User: The target is an archaeal cysteine methyltransferase: MSANKKQKVKEKVYFFLKKIPKGKVTTYKAIANACNISPRQVGKILSENPYYNVPCHRVVRSDGNVGGFTWEEKQNQKKKITLLKKEGVNIKGKKILNFKQVFLYP
The starting antibody Fv, numbered sequentially along each chain: VH: DVQLVESGGGLVQPGGSLRLSCTVSGISVSTASFTWVRQAPGKGLEYIGYIFSTGSTYYADSVKGRFTISKDTSKNTVYLQMNSLRAEDTAVYYCARSRYRPIGFSLWGQGTLVTVSS VL: DIQMTQSPSTLSASVGDRVTITCQSSQNLTSPFQVSWYQQKPGKAPKLLIYWTDELESGVPSRFSGSGSGTEFTLTISSLQPDDFATYYCAGGLSVSNITFGQGTKLEIK

The predicted pose of the binder on its target:
Amino acid sequence: MSANKKQKVKEKVYFFLKKIPKGKVTTYKAIANACNISPRQVGKILSENPYYNVPCHRVVRSDGNVGGFTWEEKQNQKKKITLLKKEGVNIKGKKILNFKQVFLYP
Amino acid sequence: DVQLVESGGGLVQPGGSLRLSCTVSGISVSTASFTWVRQAPGKGLEYIGYIFSTGSTYYADSVKGRFTISKDTSKNTVYLQMNSLRAEDTAVYYCARSRYRPIGFSLWGQGTLVTVSS
Amino acid sequence: DIQMTQSPSTLSASVGDRVTITCQSSQNLTSPFQVSWYQQKPGKAPKLLIYWTDELESGVPSRFSGSGSGTEFTLTISSLQPDDFATYYCAGGLSVSNITFGQGTKLEIK
């Protein structure tokens, strides 16, 4: 994939994610399907998100597990969980309890 | 303990070049993100640019095209290459660890003075 | 670039006072991640106090707090201590290419 095409895919991922509002989540898989890339590629793209109004913390795993958070040097799942809870997402341990009610397709 | 030590500052003529180093200890530059911020004498703070742990770089408009941020993992060092220097680039230059992206510059070095004067 | 306008530019206060420093952004900031606060003493590097609008950095005394949303953000010191006389900066950003510090607020002993 050329550098120009890679950049276009990144911007598409950010565009879809910008639409996920406070209190809702989406998944790596849902974004991956929308952008015709793998969920692992989505994770890599989110780790380099340069935009502060693109809510990377709202992307979780399709099994309802909160997953990792790459906004710090180490995985900081605690901060991701804290942010989601502040936004009204019900979480116990690492699992979203109201997943079906808060999940959105991009 | 994580430490950042800037070096390479000094006197340089307008139009000249200078490379600053930020030597990092206590953490690998391959797993951390860093920023450069400068402060002109008696003035406030000015953001310069950012390097992600993955190596991707971004710059403020005021330095874009003249300054380049890079890193060398074998030396555990972040660099600021400054070209086409101007009098208004005179400042203390700080490197900082960007632990809380996007604007959480958690740990700063002591700074290194760059003076651009003929 | 986003503009971050601090007020007041200089603040005189006594030990024990409650002080509030305000930072206004030229654009609506839709996320808490877009604002941080720093303390700087003469001849020293800045020190992070508050990140993500209201999260206290480790080792920062609990008398410091941050708040705000939209275009108005505040740093509050609930009971001023001698160590708190310094210059304070907010930082705001839209992206890693668009980060602006406020012009600073010098907090002086009365």

Advisor: All structures and binding changes here are computed predictions, not measurements.

User: Is complex formation favoured or disfavoured by heavy-chain Phe52 to Trp and Tyr100 to Met?

Advisor: Strongly disfavoured, in the prediction. Phe52 in CDR-H2 packs on target Glu48, and Tyr100 in CDR-H3 on target Glu72 and Lys79. The variant has no reliable docked structure, so its contacts cannot explain the loss.

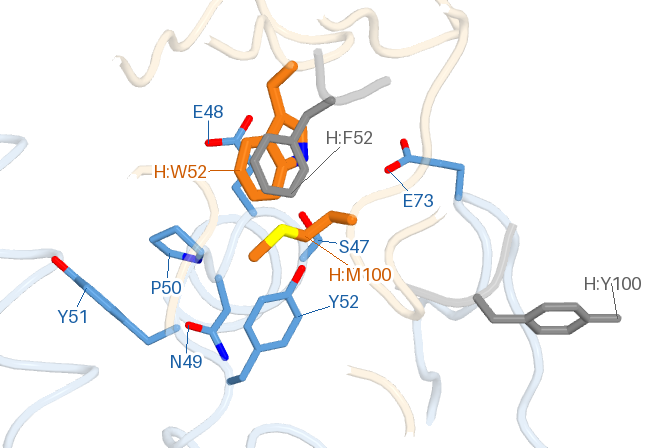
Heavy-chain Phe52 to Trp and Tyr100 to Met near target Glu48 and Glu73, with old side chains gray, new ones orange and the target blue. In every panel, a dashed line is a polar contact in that particular model; the text follows the consensus of the predictions, so the two can differ.

User: What happens to binding with heavy-chain Arg99 to Phe and Pro102 to Ala, plus light-chain Phe33 to Tyr?

Advisor: It probably improves, and this variant becomes the baseline. In CDR-H3, Phe99 trades a salt bridge to target Glu72 for packing on both Trp71 and Glu72, while Ala102 keeps target Trp71 but releases Tyr52. In CDR-L1, Tyr33 loses phenylalanine's contacts with target His57, Trp71 and Leu83. Aromatic packing on Trp71 may help, but the three mutations share the result.

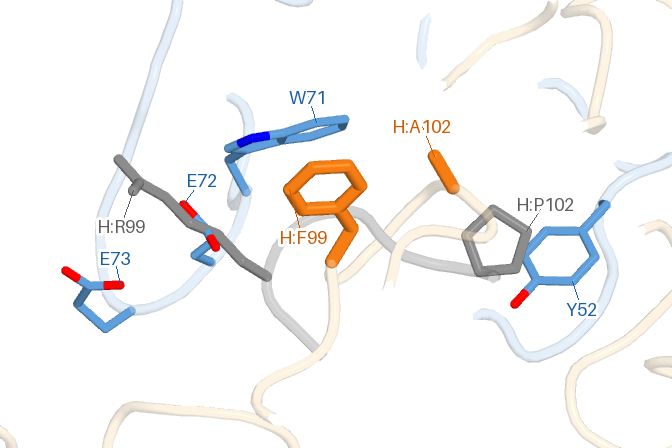
Heavy-chain Arg99 to Phe and Pro102 to Ala beside target Tyr52, Trp71 and Glu72.

User: True or false: returning heavy-chain Ala102 to Pro weakens binding relative to the baseline.

Advisor: True, predicted binding is much weaker. Proline packs on target Tyr52 instead of Trp71, and the heavy chain loses contacts with target Glu72 and Glu73. Its rigid ring may hold the loop in a less suitable shape.

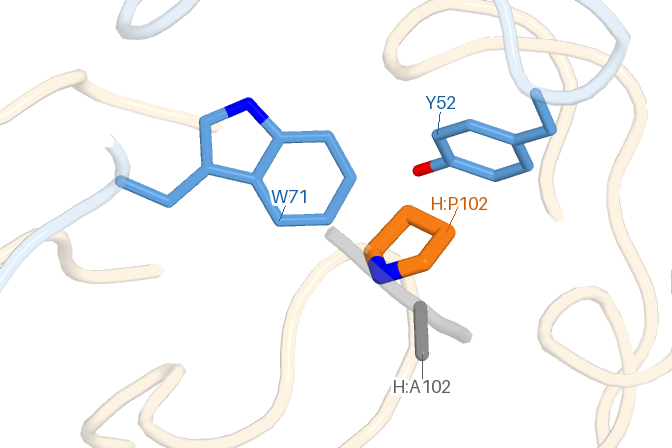
Heavy-chain Ala102 to Pro with target Tyr52 and Trp71.

User: Does heavy-chain Tyr100 to Thr bind more tightly than the baseline?

Advisor: Yes, it is predicted to, and it is carried forward. Threonine gives up target Ser47 but retains packing on Thr70 and Trp71 and the backbone hydrogen bond with Trp71. It adds another bond to that backbone, which its short, hydroxyl-bearing side chain seems well placed to reach.

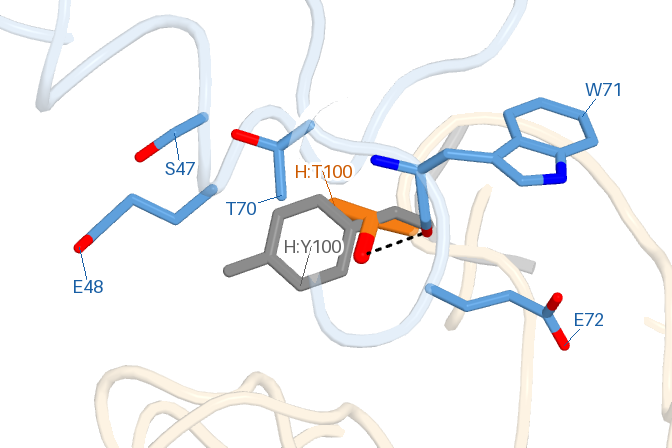
Heavy-chain Tyr100 to Thr near target Ser47, Thr70 and Trp71.

User: Do light-chain Ser31 to Leu and Thr53 to Ala favour the complex?

Advisor: They do in the model, giving a new baseline. Ser31 in CDR-L1 only grazes target Arg58 and Glu87, whereas leucine packs on Asn53, Val54 and Pro55, a largely nonpolar patch. Light-chain Tyr33 also gains packing on target Tyr52 and hydrogen bonds to His57. Position 53 in CDR-L2 has no lasting contact either way, so leucine is the likelier contributor, though it is not tested alone.

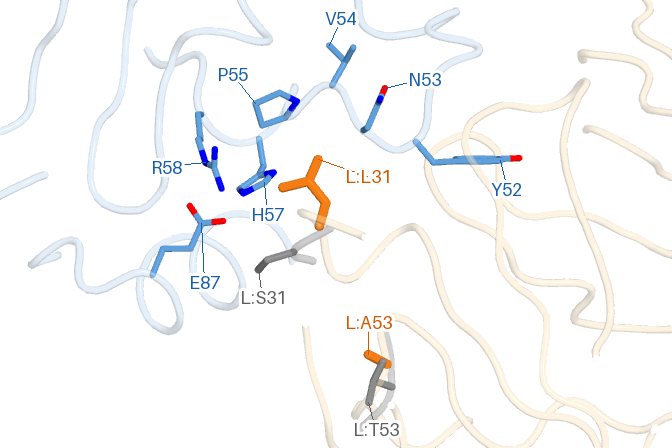
Light-chain Ser31 to Leu and Thr53 to Ala, with target Asn53, Val54 and Pro55.

User: How does binding respond to heavy-chain Ile103 to Ser?

Advisor: It probably deteriorates sharply. Both side chains touch target Tyr52 from CDR-H3, but small, polar serine presumably covers the ring poorly. Heavy-chain Arg101 also loses its hydrogen bond to the target Thr70 backbone.

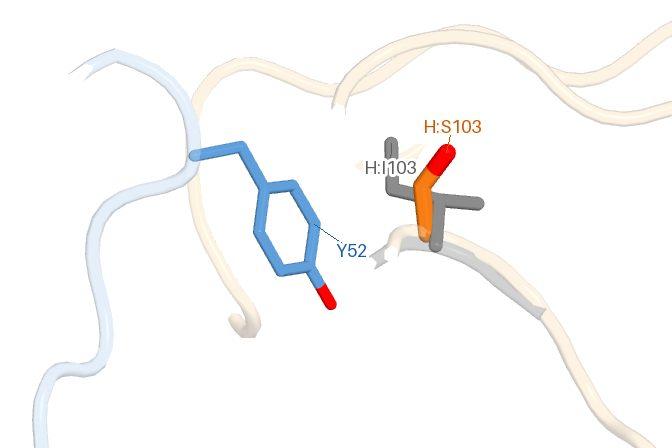
Heavy-chain Ile103 to Ser against target Tyr52.

User: True or false: heavy-chain Thr54 to Arg, with light-chain Asp54 to Pro and Ser95 to Leu, binds less tightly.

Advisor: True, by a wide predicted margin. Arg54 in CDR-H2 packs on target Glu48, which threonine only brushes, and Leu95 in CDR-L3 still touches target Tyr51. Pro54 removes a CDR-L2 salt bridge to target Lys86, a plausible but unisolated cause.

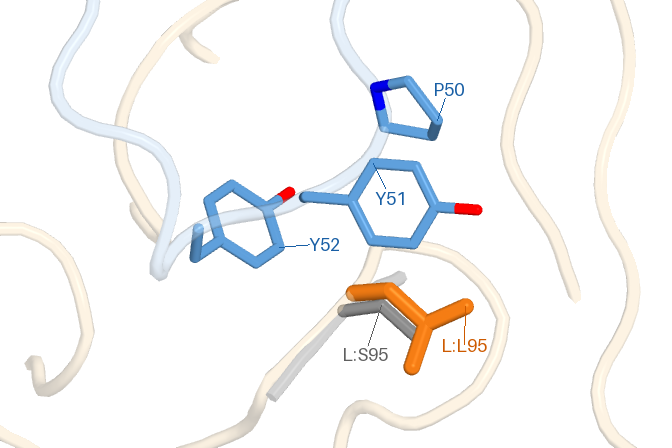
Light-chain Ser95 to Leu beside target Pro50, Tyr51 and Tyr52.

User: Do heavy-chain Ala102 to Ile and Ile103 to Tyr tighten binding?

Advisor: No, modelled binding is far weaker. Position 102 moves from target Trp71 to Phe69, position 103 from target Tyr52 to Lys79, and the antibody shifts on the target. The loop seems to lack room for this much added bulk.

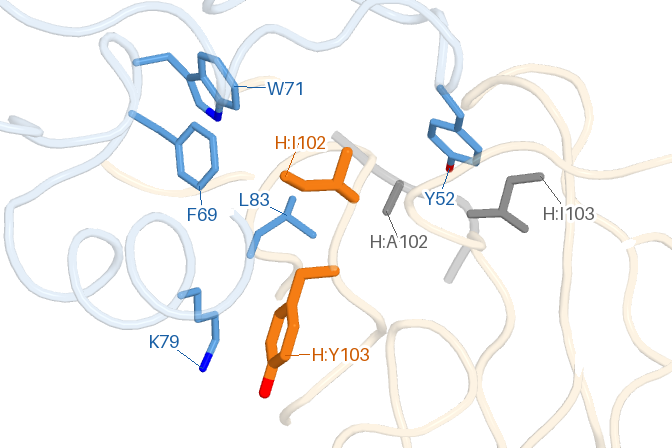
Heavy-chain Ala102 to Ile and Ile103 to Tyr among target Tyr52, Phe69, Trp71 and Lys79.

User: Is the complex favoured or disfavoured by light-chain Tyr33 to Val, Ser95 to Arg and Ile99 to Pro?

Advisor: Heavily disfavoured, as computed. In the baseline, Tyr33 touches target Tyr52, His57 and Leu83, while Ser95 and Ile99 in CDR-L3 touch target Tyr51 and Tyr52 respectively. The model cannot place the variant with confidence, leaving the cause open.

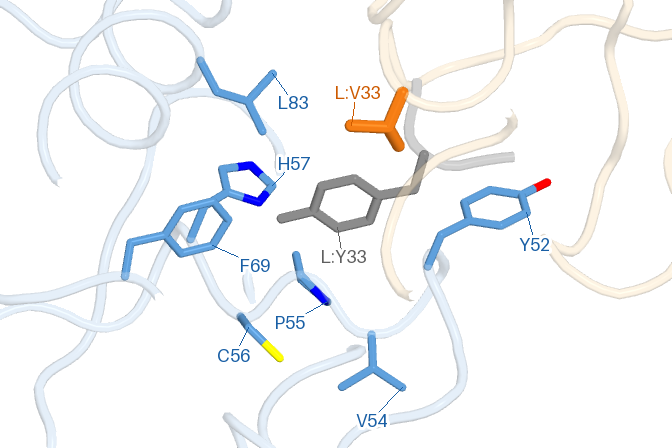
Light-chain Tyr33 to Val near target Tyr52, His57 and Leu83.

User: What follows from heavy-chain Phe99 to Ser and Ile103 to Phe, plus light-chain Tyr33 to Leu?

Advisor: Binding probably falls steeply. Ser99 only skims target Trp71 and Glu72, while Phe103 still meets target Tyr52. Leu33 keeps only target Leu83, with no hydroxyl to bond to His57. Losing either aromatic ring could matter.

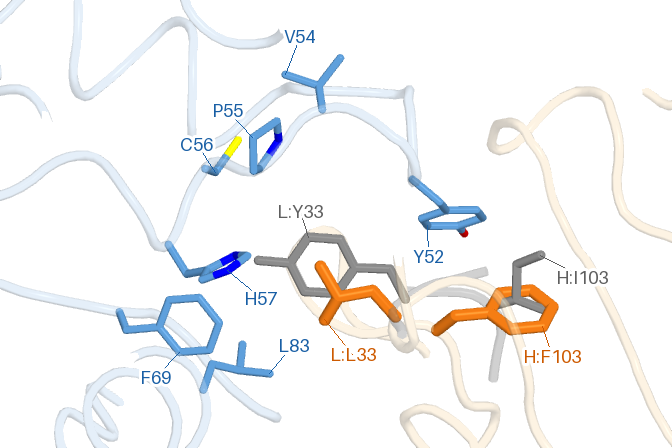
Light-chain Tyr33 to Leu and heavy-chain Ile103 to Phe, with target Tyr52, His57 and Leu83.

User: True or false: heavy-chain Tyr50 to Ile and Tyr58 to Leu loosen binding.

Advisor: True, and the predicted loss is large. These CDR-H2 mutations remove Tyr50's faint contact with target Tyr52 and Tyr58's packing on target Pro50. Heavy-chain Phe52 also leaves target Glu48 and Pro50, suggesting that the rings support one another.

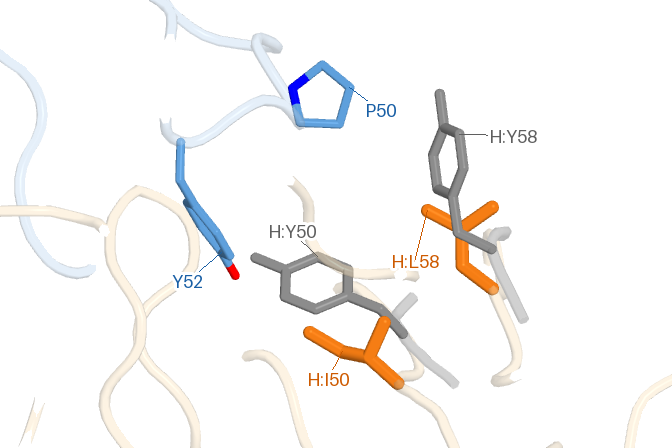
Heavy-chain Tyr50 to Ile and Tyr58 to Leu near target Pro50 and Tyr52.

User: Does heavy-chain Ile103 to Val bind more tightly?

Advisor: No, predicted binding is essentially unchanged, and isoleucine stays. Valine also packs on target Tyr52, so a branched, nonpolar side chain apparently suffices even when one carbon smaller.

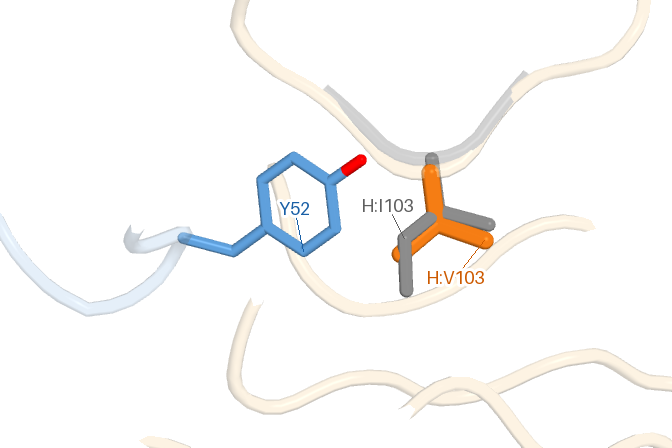
Heavy-chain Ile103 to Val against target Tyr52.

User: Do heavy-chain Phe52 to Leu and Tyr58 to Phe favour or disfavour the complex?

Advisor: They are predicted to disfavour it strongly. Position 52 loses target Glu48 and Pro50, and position 58 loses Pro50 despite remaining aromatic. Either the first ring or the second's hydroxyl may help seat CDR-H2.

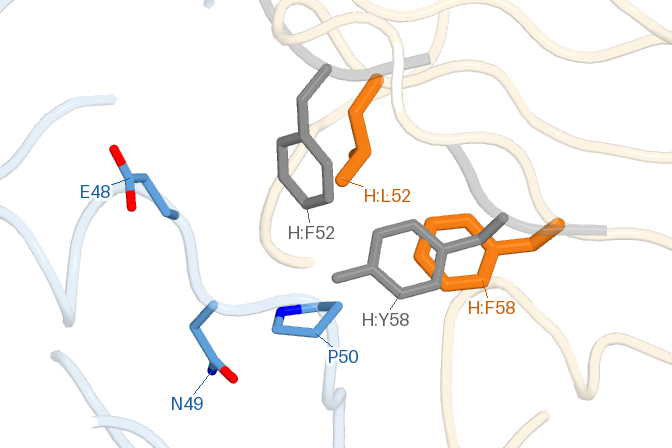
Heavy-chain Phe52 to Leu and Tyr58 to Phe beside target Glu48, Asn49 and Pro50.

User: What happens with light-chain Glu57 to Gln and Ile99 to Val?

Advisor: Binding probably improves, and both join the baseline. Glu57 in CDR-L2 lies near target Glu72, so neutral glutamine plausibly relieves repulsion. Val99 touches target Tyr52 more lightly than isoleucine, and heavy-chain Arg101 gains packing on target Cys56. The two mutations' effects cannot be separated.

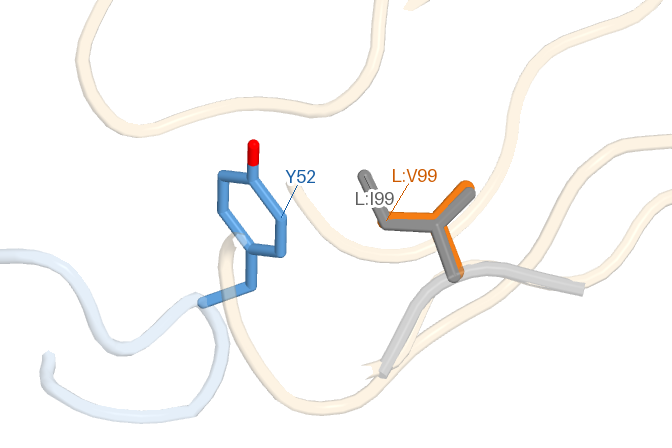
Light-chain Ile99 to Val near target Tyr52.

User: True or false: light-chain Gln34 to Ile and Val96 to Leu bind less tightly than the baseline.

Advisor: True, much less tightly in the model. Ile34 in CDR-L1 keeps target Tyr52 but loses Asn53, which may suit a polar neighbour. Leu96 in CDR-L3 preserves valine's contacts with target Pro50 and Tyr52, although heavy-chain Phe52 slips off Pro50. These modest changes explain the drop only partly.

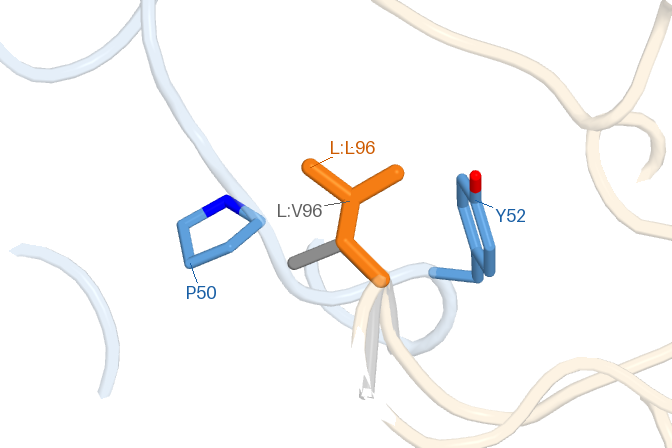
Light-chain Val96 to Leu with target Pro50 and Tyr52.

User: Is binding tighter with heavy-chain Tyr50 to Ile, Thr54 to Asn and Phe99 to Arg?

Advisor: No, it is expected to be far weaker. Ile50 loses the faint contact with target Tyr52, and Asn54 loses the hydrogen bond threonine makes to target Glu48 in this baseline. Arg99 keeps its packing on target Trp71 and Glu72 and restores the Glu72 salt bridge, which evidently does not rescue the combination.

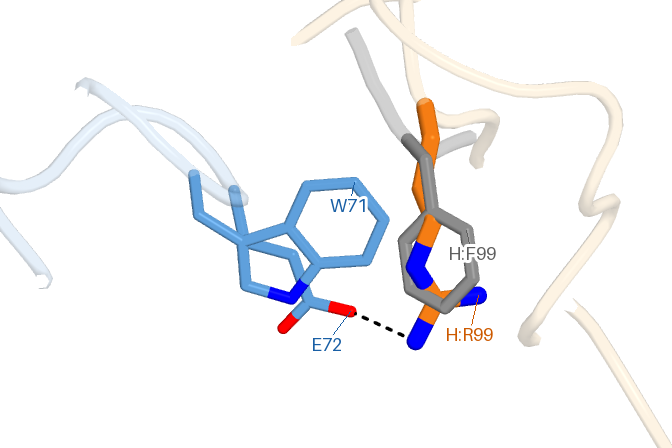
Heavy-chain Phe99 to Arg beside target Trp71 and Glu72.

User: Is the complex favoured by heavy-chain Ser56 to His, with light-chain Ser95 to Ile and Val96 to Tyr?

Advisor: No, the model strongly disfavours it. Position 56 in CDR-H2 stays clear of the target, and Ile95 keeps target Tyr51. Tyr96 still packs on target Pro50 and Tyr52 but loses the backbone hydrogen bond with Pro50, while heavy-chain Phe52 and Thr54 stop packing on target Glu48. Extra bulk may displace these loops.

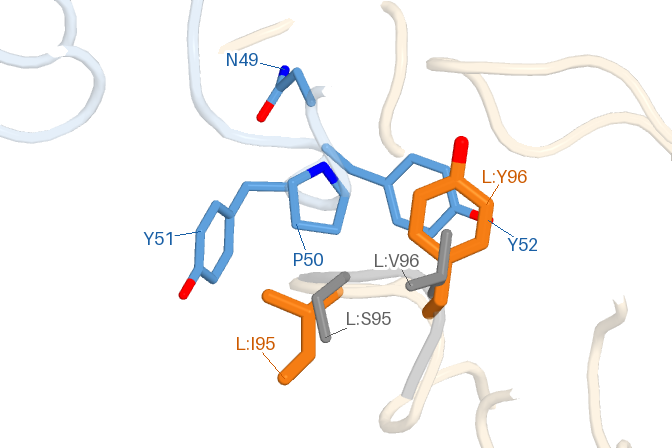
Light-chain Ser95 to Ile and Val96 to Tyr along target Asn49 to Tyr52.

User: What do light-chain Tyr33 to Leu and Val96 to Pro do to binding?

Advisor: It probably worsens greatly. Leu33 again keeps only target Leu83. Pro96 packs on target Pro50, Tyr51 and Tyr52 but lacks the amide hydrogen for the backbone bond to Pro50. Light-chain Leu94 loses its backbone bond with target Tyr52 too.

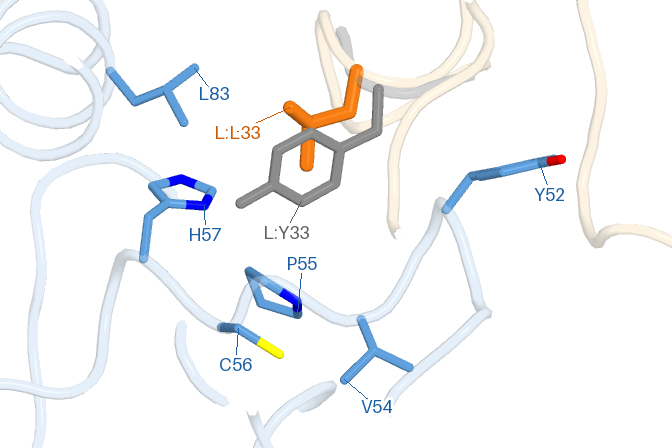
Light-chain Tyr33 to Leu near target Tyr52, His57 and Leu83.

User: Which design is best overall?

Advisor: The baseline carrying heavy-chain Phe99, Thr100 and Ala102 with light-chain Leu31, Tyr33, Ala53, Gln57 and Val99. It has a confidently modelled interface and is predicted to bind far better than the start.
Its sequence: VH: DVQLVESGGGLVQPGGSLRLSCTVSGISVSTASFTWVRQAPGKGLEYIGYIFSTGSTYYADSVKGRFTISKDTSKNTVYLQMNSLRAEDTAVYYCARSFTRAIGFSLWGQGTLVTVSS VL: DIQMTQSPSTLSASVGDRVTITCQSSQNLTLPYQVSWYQQKPGKAPKLLIYWADELQSGVPSRFSGSGSGTEFTLTISSLQPDDFATYYCAGGLSVSNVTFGQGTKLEIK

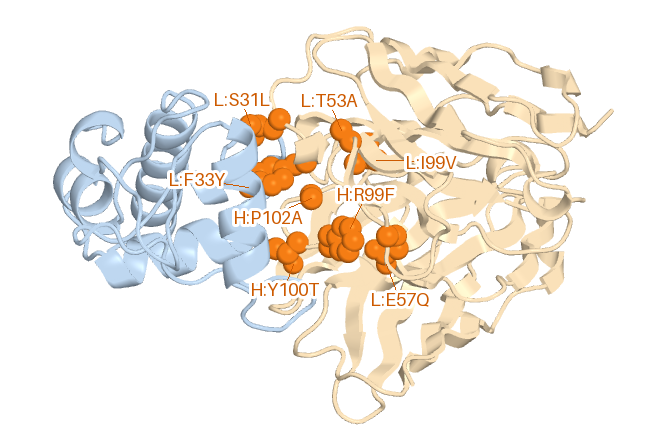
The final complex, with the target pale blue, the antibody pale orange and mutated side chains as orange spheres.

User: What does this target want from a binder?

Advisor: The predictions favour close packing around target Tyr52 and Trp71. In the heavy chain, that means Phe99, small Thr100 and Ala102, and isoleucine or valine at 103, with Phe52, Thr54 and Tyr58 holding target Glu48 and Pro50.

In the light chain, they favour nonpolar Leu31 on target Val54 and Pro55, Tyr33 hydrogen-bonding to target His57, and Leu94 and Val96 pairing with the target backbone. The best design also retains acidic light-chain 54 and 55 opposite target Lys86, with neutral Gln57 replacing an acid near target Glu72.

They argue against proline at heavy-chain 102 and serine at 103. On the less certain evidence of combined mutations, they also discourage enlarging both positions, removing the CDR-H2 rings or light-chain Tyr33, and placing proline or bulky residues in CDR-L3.